Redesigning a minibinder against a MoaD/ThiS family protein

The target was a MoaD/ThiS family protein from Solidesulfovibrio.

Target sequence: MSRAVSVRLLAGLARQAASAPPDGRLDLADGETVASLAARCGVDPAAVGTVLVNGRAAGPEVRLAPGDDVVFVPPITGG

Starting binder sequence: MTEDELTQQILDNAQIAGVMAALITRVRNEPDAKSPDARRAIRLRSEIAAEAGRNVPSFTRQLREKIAAQ

The predicted pose of the binder on its target:
Amino acid sequence: MSRAVSVRLLAGLARQAASAPPDGRLDLADGETVASLAARCGVDPAAVGTVLVNGRAAGPEVRLAPGDDVVFVPPITGG
Amino acid sequence: MTEDELTQQILDNAQIAGVMAALITRVRNEPDAKSPDARRAIRLRSEIAAEAGRNVPSFTRQLREKIAAQ
């Protein structure tokens, strides 16, 4: 079923996410949320700073819809 | 920090800054761009972009110093 979202994991999250597809598209599971999508990509929730859904901050409980653009951003630490 | 770790930090922070800038542009092009929610979203992403953007010259300087000490 072509109910997909775009997923982008930035910086070290991409290196962590062994299960993320290389083309950045993932079919939605029934009832998929930000949290369940992160788990399916193999992302440690503690390693995520901010999640953006269609450019806006979204909490882990937010439900995803086909065509959503999801970006996982790690915490920013300075040097 | 090793040369490889510094290089990775530079690349990571540059990526974050670029992605945040692109997302800010997207929010500004939406019909509700002037709403309080859109303004908050732009402010948050601008702060992330600025922080990551400051890290790039900082880690670049550290990498140059480490190479020069070799």
């Amino acid at each position: 079923m072509s109910r997909a979202v775009s997923v982008r994991l930035l910086a070290g999250l991409a290196r962590q996410a062994a299960s993320a597809p290389p083309d950045g598209r993932l079919d939605l599971a029934d009832g998929e949320t930000v949290a369940s999508l992160a788990a399916r990509c193999g992302v440690d929730p503690a390693a995520v700073g901010t999640v953006l859904v269609n450019g806006r901050a979204a909490g882990p409980e937010v439900r995803l819809a086909p065509g959503d653009d999801v970006v996982f951003v790690p915490p920013i630490t300075g040097g | 920090m090793t040369e490889d770790e510094l290089t990775q930090q530079i690349l990571d922070n540059a990526q974050i800054a670029g992605v945040m800038a692109a997302l800010i542009t997207r929010v500004r092009n939406e019909p509700d761009a002037k709403s309080p929610d859109a303004r908050r979203a732009i402010r948050l992403r601008s702060e992330i972009a600025a922080e990551a953007g400051r890290n790039v010259p900082s880690f670049t300087r550290q990498l140059r110093e480490k190479i020069a000490a070799q």

All structures and binding effects described here were predicted by computation, and none was measured.

The first step was D12W+Q15F+N55L. In the binder's first helix, Asp12 lay against target Ala11 and formed a salt bridge with target Arg15, while Gln15 hydrogen-bonded to the Ala11 backbone. Second-helix Asn55 bonded to the backbone of target Thr77. The predicted interface was far less stable afterward, and no reliable binding pose emerged. Losing these polar bonds, adding bulk, or both may have been responsible.

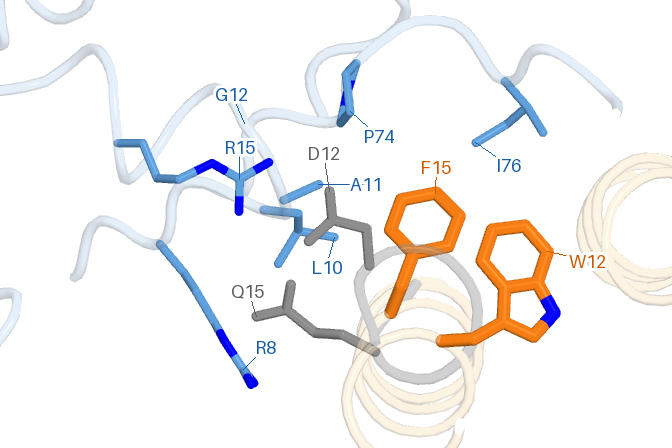
D12W and Q15F overlaid on the earlier pose near target Leu10, Ala11 and Arg15, with old side chains gray, new ones orange and target residues blue. Dashes in these pictures mark polar contacts in a single prediction; the text counts only contacts that most of the models share.

Next, E51R reversed the charge of a second-helix glutamate that rested on target Ile76. The replacement tightened predicted binding, and this design became the parent sequence for subsequent steps. Arg51 still lay against Ile76, and binder Leu44 now met target Ala57. With no new salt bridge, the gain may have reflected a small adjustment in how the helix sat.

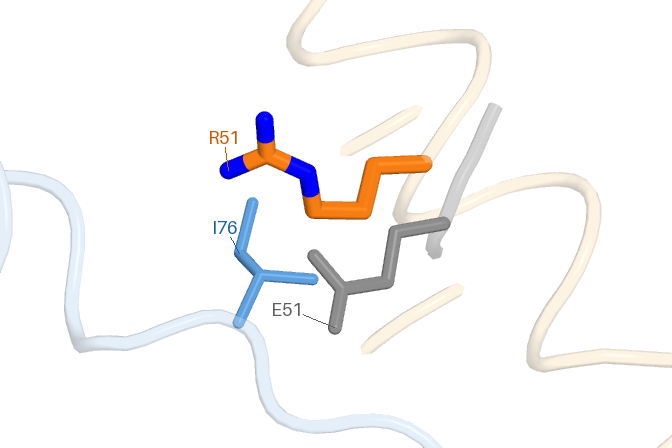
E51R beside target Ile76.

Q15E+K34D+R45L changed the glutamine bonded to target Ala11, a loop lysine with no lasting target contact, and second-helix Arg45, which in this parent grazed target Leu52, Asn54 and Gly55. The modelled interaction was severely undermined. The binder could not be placed reliably, leaving the cause unclear.

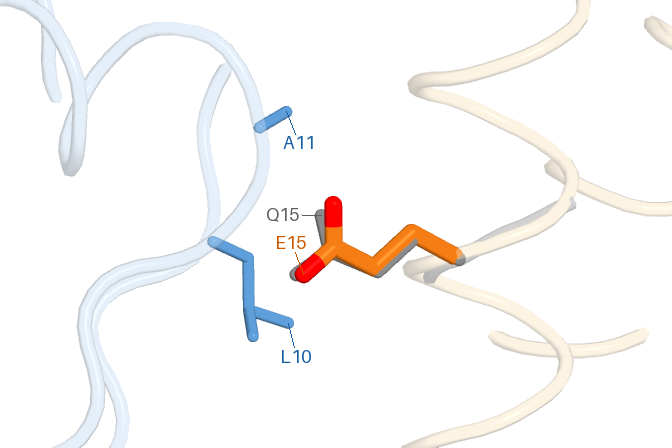
Q15E overlaid on the earlier pose beside target Leu10 and Ala11.

Before L23F+R51K+F59I, the binder's first-helix Leu23 brushed target Asp69 and Val71, Arg51 rested on target Ile76, and second-helix Phe59 covered target Gly79. The combination was expected to lower affinity. Phe23 packed against target Leu52 and Val71 and Lys51 stayed on Ile76, but Ile59 found no steady partner and binder Val19 lost target Arg8. Those losses may have outweighed the new packing.

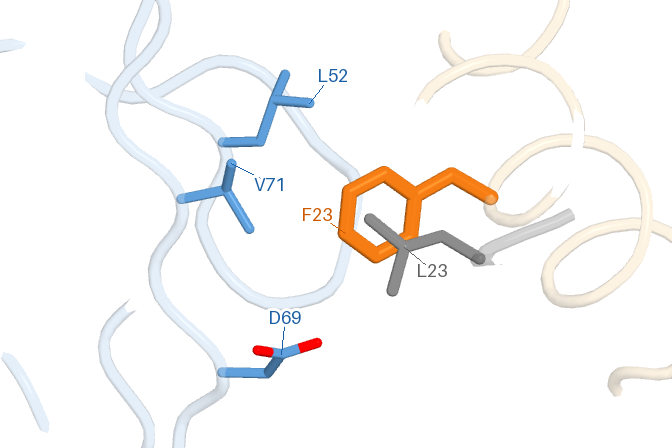
L23F among target Leu52, Asp69 and Val71.

R45L was then tried alone, replacing the arginine that skimmed target Leu52, Asn54 and Gly55. With it in place, the design was predicted to bind far worse and had no dependable pose. The arginine's light contacts did not explain so large an effect.

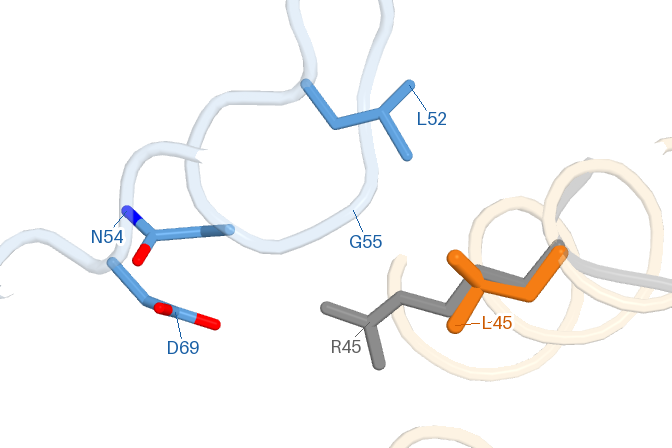
R45L overlaid on the earlier pose near target Leu52, Asn54 and Gly55.

Q15E+V27I+P36E altered the binder's hydrogen-bond partner for target Ala11, along with first-helix Val27 and second-helix Pro36, neither in steady contact with the target. Introducing these left computed affinity about the same, and the parent sequence stayed. Glu15 kept the backbone bond, suggesting that glutamate could stand in for glutamine. Ile27 and Glu36 remained unengaged, while binder Asn55 gained a bond to the backbone of target Gly79.

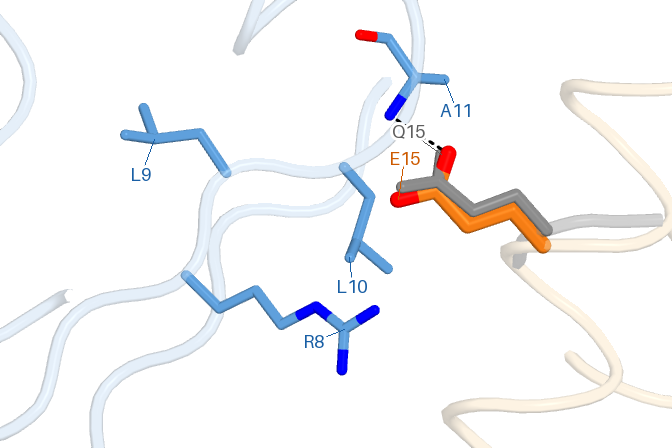
Q15E beside target Arg8, Leu9, Leu10 and Ala11.

L11E+Q15E+R45L replaced first-helix Leu11, which had no regular target contact, together with Gln15, bonded to target Ala11, and Arg45, lightly touching target Leu52, Asn54 and Gly55. The predicted interface was far more stable, and all three replacements joined E51R in the parent sequence.

Glu15 kept its backbone bond and also packed against target Leu10. Leu45 settled onto Leu52 and Gly55, a reasonable home for a nonpolar side chain. Binder Val27 gained target Arg56, although binder Ile16 and Val19 lost target Ala11 and Arg8, respectively. R45L had fared badly twice before, so its effect evidently depended on the surrounding sequence. Glu11 made no steady contact but may have acted through charge or the binder's conformation; the contacts did not explain the reversal.

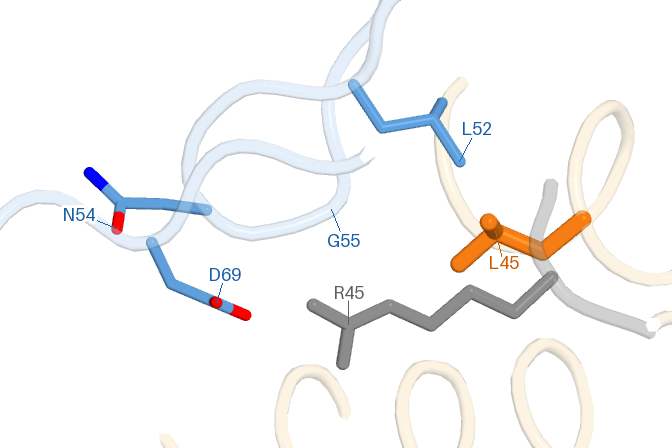
R45L beside target Leu52, Asn54 and Gly55.

E30D shortened a binder loop glutamate that formed a salt bridge with target Arg56. Built into the new parent sequence, it roughly preserved predicted binding and was not kept. Asp30 made the same bridge, so charge probably mattered more than reach.

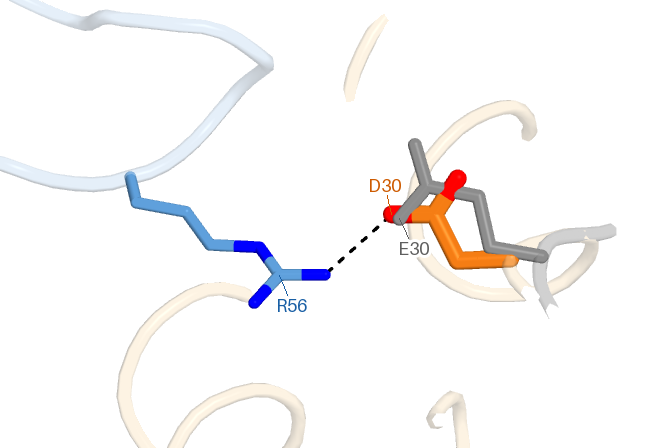
E30D beside target Arg56.

Q8I+I16V+R54M came next. In the first helix, Gln8 lay against target Arg15, and Ile16 nestled among target Leu10, Pro74 and Ile76; second-helix Arg54 had no steady partner. The computed interaction was greatly weakened, with no convincing pose. Trimming Ile16 may have loosened the hydrophobic packing, but this step did not isolate it.

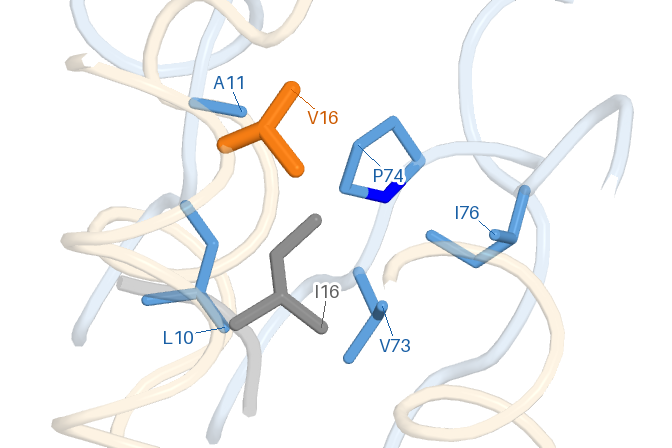
I16V overlaid on the earlier pose near target Leu10, Pro74 and Ile76.

D12V+E15W+R51K replaced the aspartate contacting target Ala11 and Arg15, the glutamate contacting target Leu10 and Ala11, and the arginine on target Ile76. Predicted affinity fell sharply. The binder took a different pose, in which Val12 and Lys51 had no lasting contacts and Trp15 only grazed target Leu10 and Val73. As in the first step, removing the polar groups at binder positions 12 and 15 may have unmoored the helix.

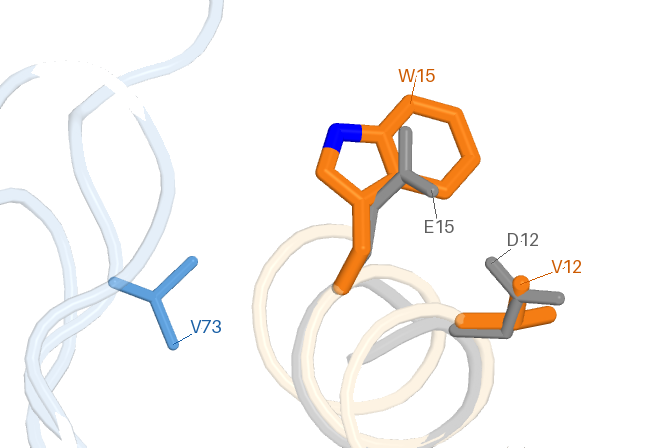
E15W and D12V with target Val73, the old binder overlaid on the new pose.

L45F enlarged the binder leucine lying on target Leu52 and Gly55. This design was predicted to bind worse. Phe45 kept both partners and binder Ile16 regained target Ala11, but binder Met20 lost Leu52 and binder Leu44 lost target Ala57. The ring was probably too bulky to let its neighbors pack closely.

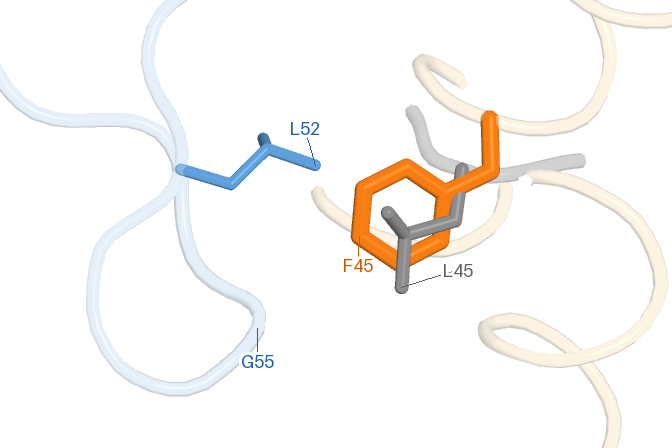
L45F against target Leu52 and Gly55.

N13T+E15D+E30R changed first-helix Asn13, which brushed target Ile76, Glu15, which held target Leu10 and Ala11, and Glu30, which paired with target Arg56. Introducing them greatly decreased modelled affinity. Thr13 had no steady contact, the shorter Asp15 traded the old contacts for a salt bridge with target Arg8, and Arg30 put a positive charge near Arg56. Binder Val27 and Ala41 lost Arg56, and binder Ile48 lost target Thr50. Repulsion and the missing backbone bond were both plausible causes.

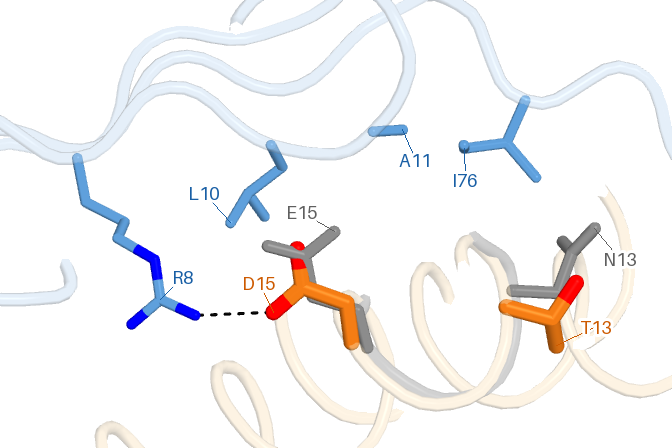
E15D and N13T near target Arg8, Leu10, Ala11 and Ile76.

Q8N+E15I+L45V altered the binder's contacts with target Arg15, with target Leu10 and Ala11, and with target Leu52 and Gly55, respectively. The predicted interface became far less stable, and the binder's placement was uncertain. Isoleucine has no side-chain group for hydrogen bonding, and the other replacements shortened contacting residues, so any of them could have contributed.

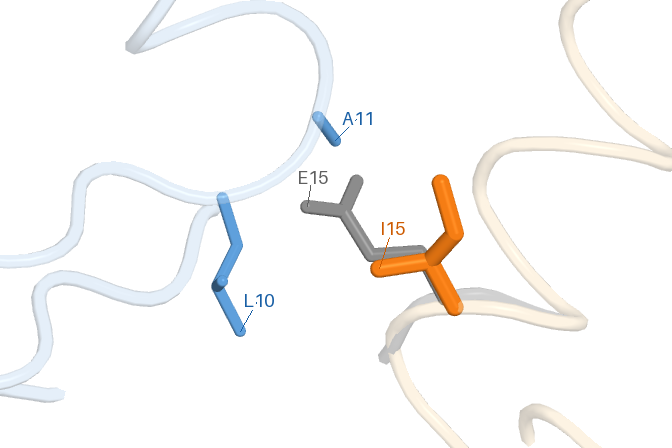
E15I overlaid on the earlier pose beside target Leu10 and Ala11.

R54E reversed the charge of a second-helix arginine without a steady target partner. Predicted binding was essentially preserved, and the parent sequence stood. Glu54 was equally unengaged, which probably explained the tolerance.

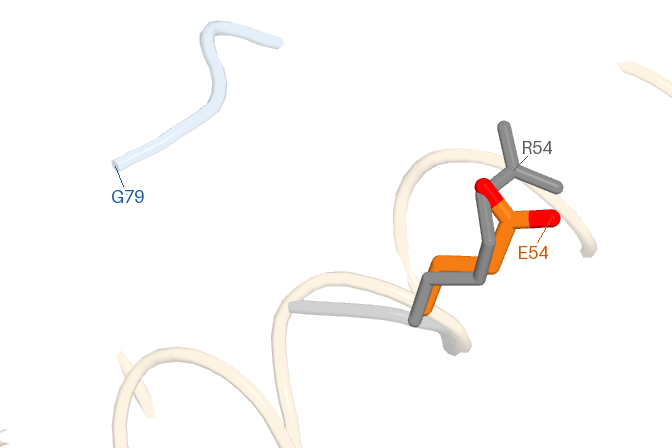
R54E with target Gly79.

N55L removed the binder amide that hydrogen-bonded to the backbone of target Thr77. The modelled interaction remained about as strong, and the replacement was not carried forward. Leu55 skimmed the target's tail from Ile76 to Gly79, while binder Phe59 gained packing against Gly78. Either the bond contributed little or the new contacts made up for it.

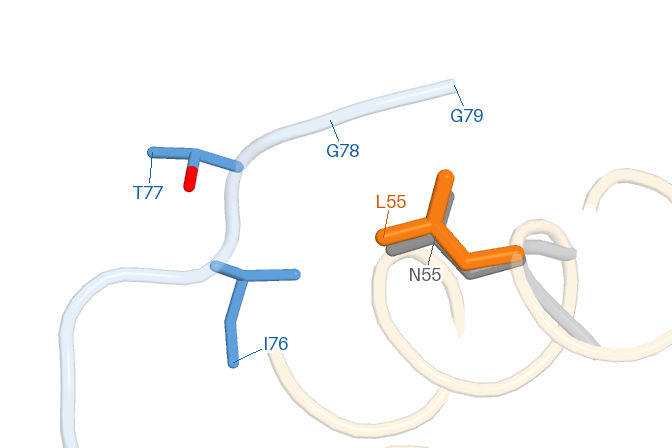
N55L along target Ile76, Thr77, Gly78 and Gly79.

L23I reshaped a binder side chain in light contact with target Arg8, Leu52, Asp69 and Val71. It was expected to leave affinity about where it was and was not adopted. Ile23 sat loosely by target Leu52, Gly55 and Val71. Binder Ile16 gained target Ala11 while binder Ala41 lost target Arg56, perhaps an even trade.

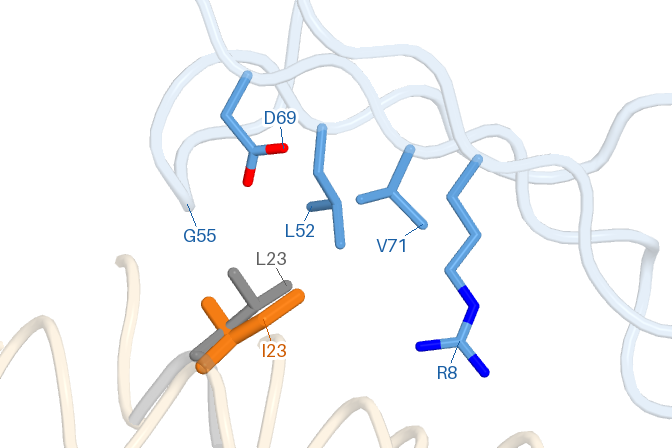
L23I near target Arg8, Leu52, Gly55, Asp69 and Val71.

I16L+A38L+R51G changed Ile16, seated among target Leu10, Pro74 and Ile76, second-helix Ala38, just touching target Arg56, and Arg51, also on Ile76. The resulting binder was predicted to bind worse. Leu16 kept those partners and added target Ala11, whereas Gly51 scarcely reached Ile76. Leu38 pressed against Arg56, which lost its packing with binder Val27 and its salt bridges with binder Glu30 and Asp32. Crowding at Arg56 may have been costly, as may a flexible glycine within a helix.

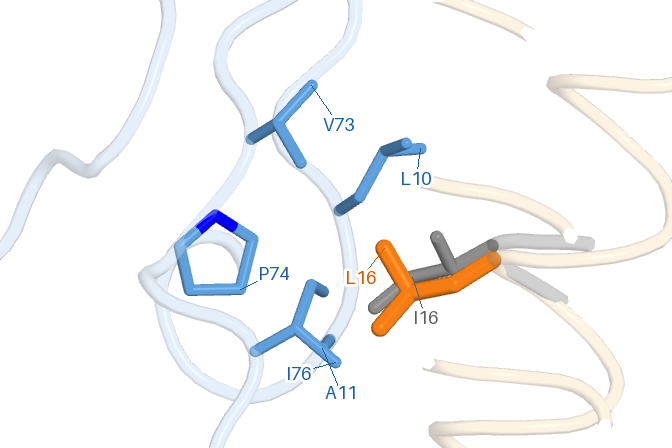
I16L among target Leu10, Ala11, Pro74 and Ile76.

I16V+L44M+A52P replaced the same isoleucine and two second-helix residues: Leu44, on target Ala57, and Ala52, at the edge of target Ile76. Computed affinity decreased greatly. Val16 retained only target Leu10, while Met44 and Pro52 kept their predecessors' contacts. Binder Leu23 gained target Gly55, but binder Arg51 lost Ile76 and binder Asn55 lost its bond to target Thr77. A shorter side chain and a helix-distorting proline could each have released the target's tail.

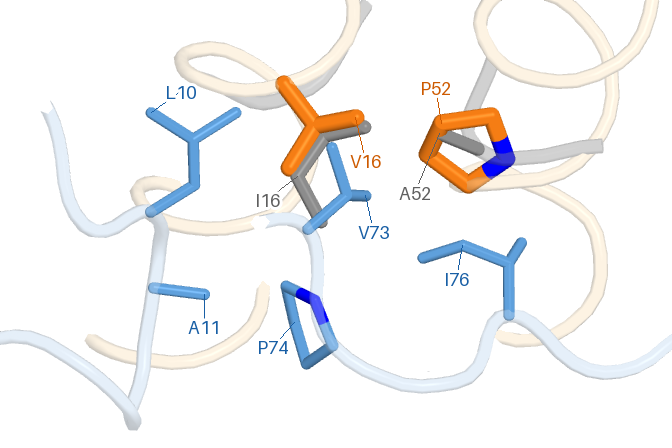
I16V and A52P near target Leu10, Pro74 and Ile76.

V27K+R51A+R54E changed the valine on target Arg56, the arginine on target Ile76 and the binder's unengaged Arg54. The predicted interface was about as stable as before, and the parent sequence was retained. Lys27 bonded to the backbone of target Asn54 and packed against target Gly55 and Arg56, despite the latter's like charge. Binder Glu30 and Asp37 lost their bridges to Arg56, possibly offsetting those gains. Ala51 still reached Ile76, and Glu54 had no steady partner.

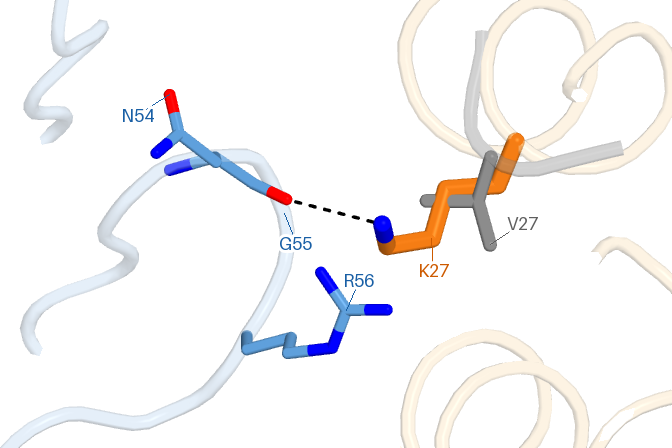
V27K beside target Asn54, Gly55 and Arg56.

The best design overall was L11E+Q15E+R45L+E51R, from the seventh step. It had a confidently modelled interface and was predicted to bind far better than the starting binder.

Final binder sequence: MTEDELTQQIEDNAEIAGVMAALITRVRNEPDAKSPDARRAIRLLSEIAARAGRNVPSFTRQLREKIAAQ

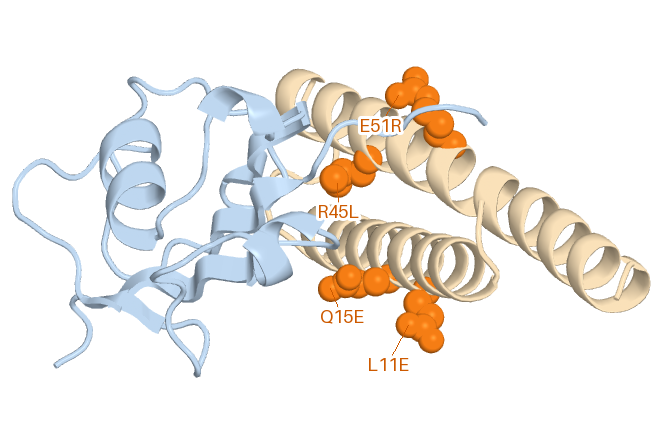
The final complex, with the target pale blue, the binder pale orange and the side chains changed by L11E+Q15E+R45L+E51R as orange spheres.

For this target, the predictions favored a first helix that combined nonpolar packing with polar anchors. Binder Ile16, Val19 and Met20 together covered target Leu10, Leu52, Pro74 and Ile76. Binder Gln8 and Asp12 engaged target Arg15, while glutamate or glutamine at position 15 bonded to the backbone of target Ala11. Designs with hydrophobic residues at 12 or 15, aspartate at 15 or valine at 16 all fared far worse, although each carried other replacements.

Around target Arg56, the favored arrangement was acidic side chains at binder positions 30, 32 and 37, with Val27 and Ala41 packed alongside. Arginine at 30 and leucine at 38 appeared only in poorer combinations. In the second helix, Leu44 and Ile48 met target Ala57 and Thr50. Leucine at 45 suited target Leu52 and Gly55 better than phenylalanine did, but it was favored only in the company of Glu11 and Glu15. Arginine was preferred to glutamate at 51, against target Ile76, though alanine was tolerated in one combination. Binder positions 23, 54 and 55 allowed some variation, whereas designs placing glycine or proline beside the target's tail were predicted to bind less well.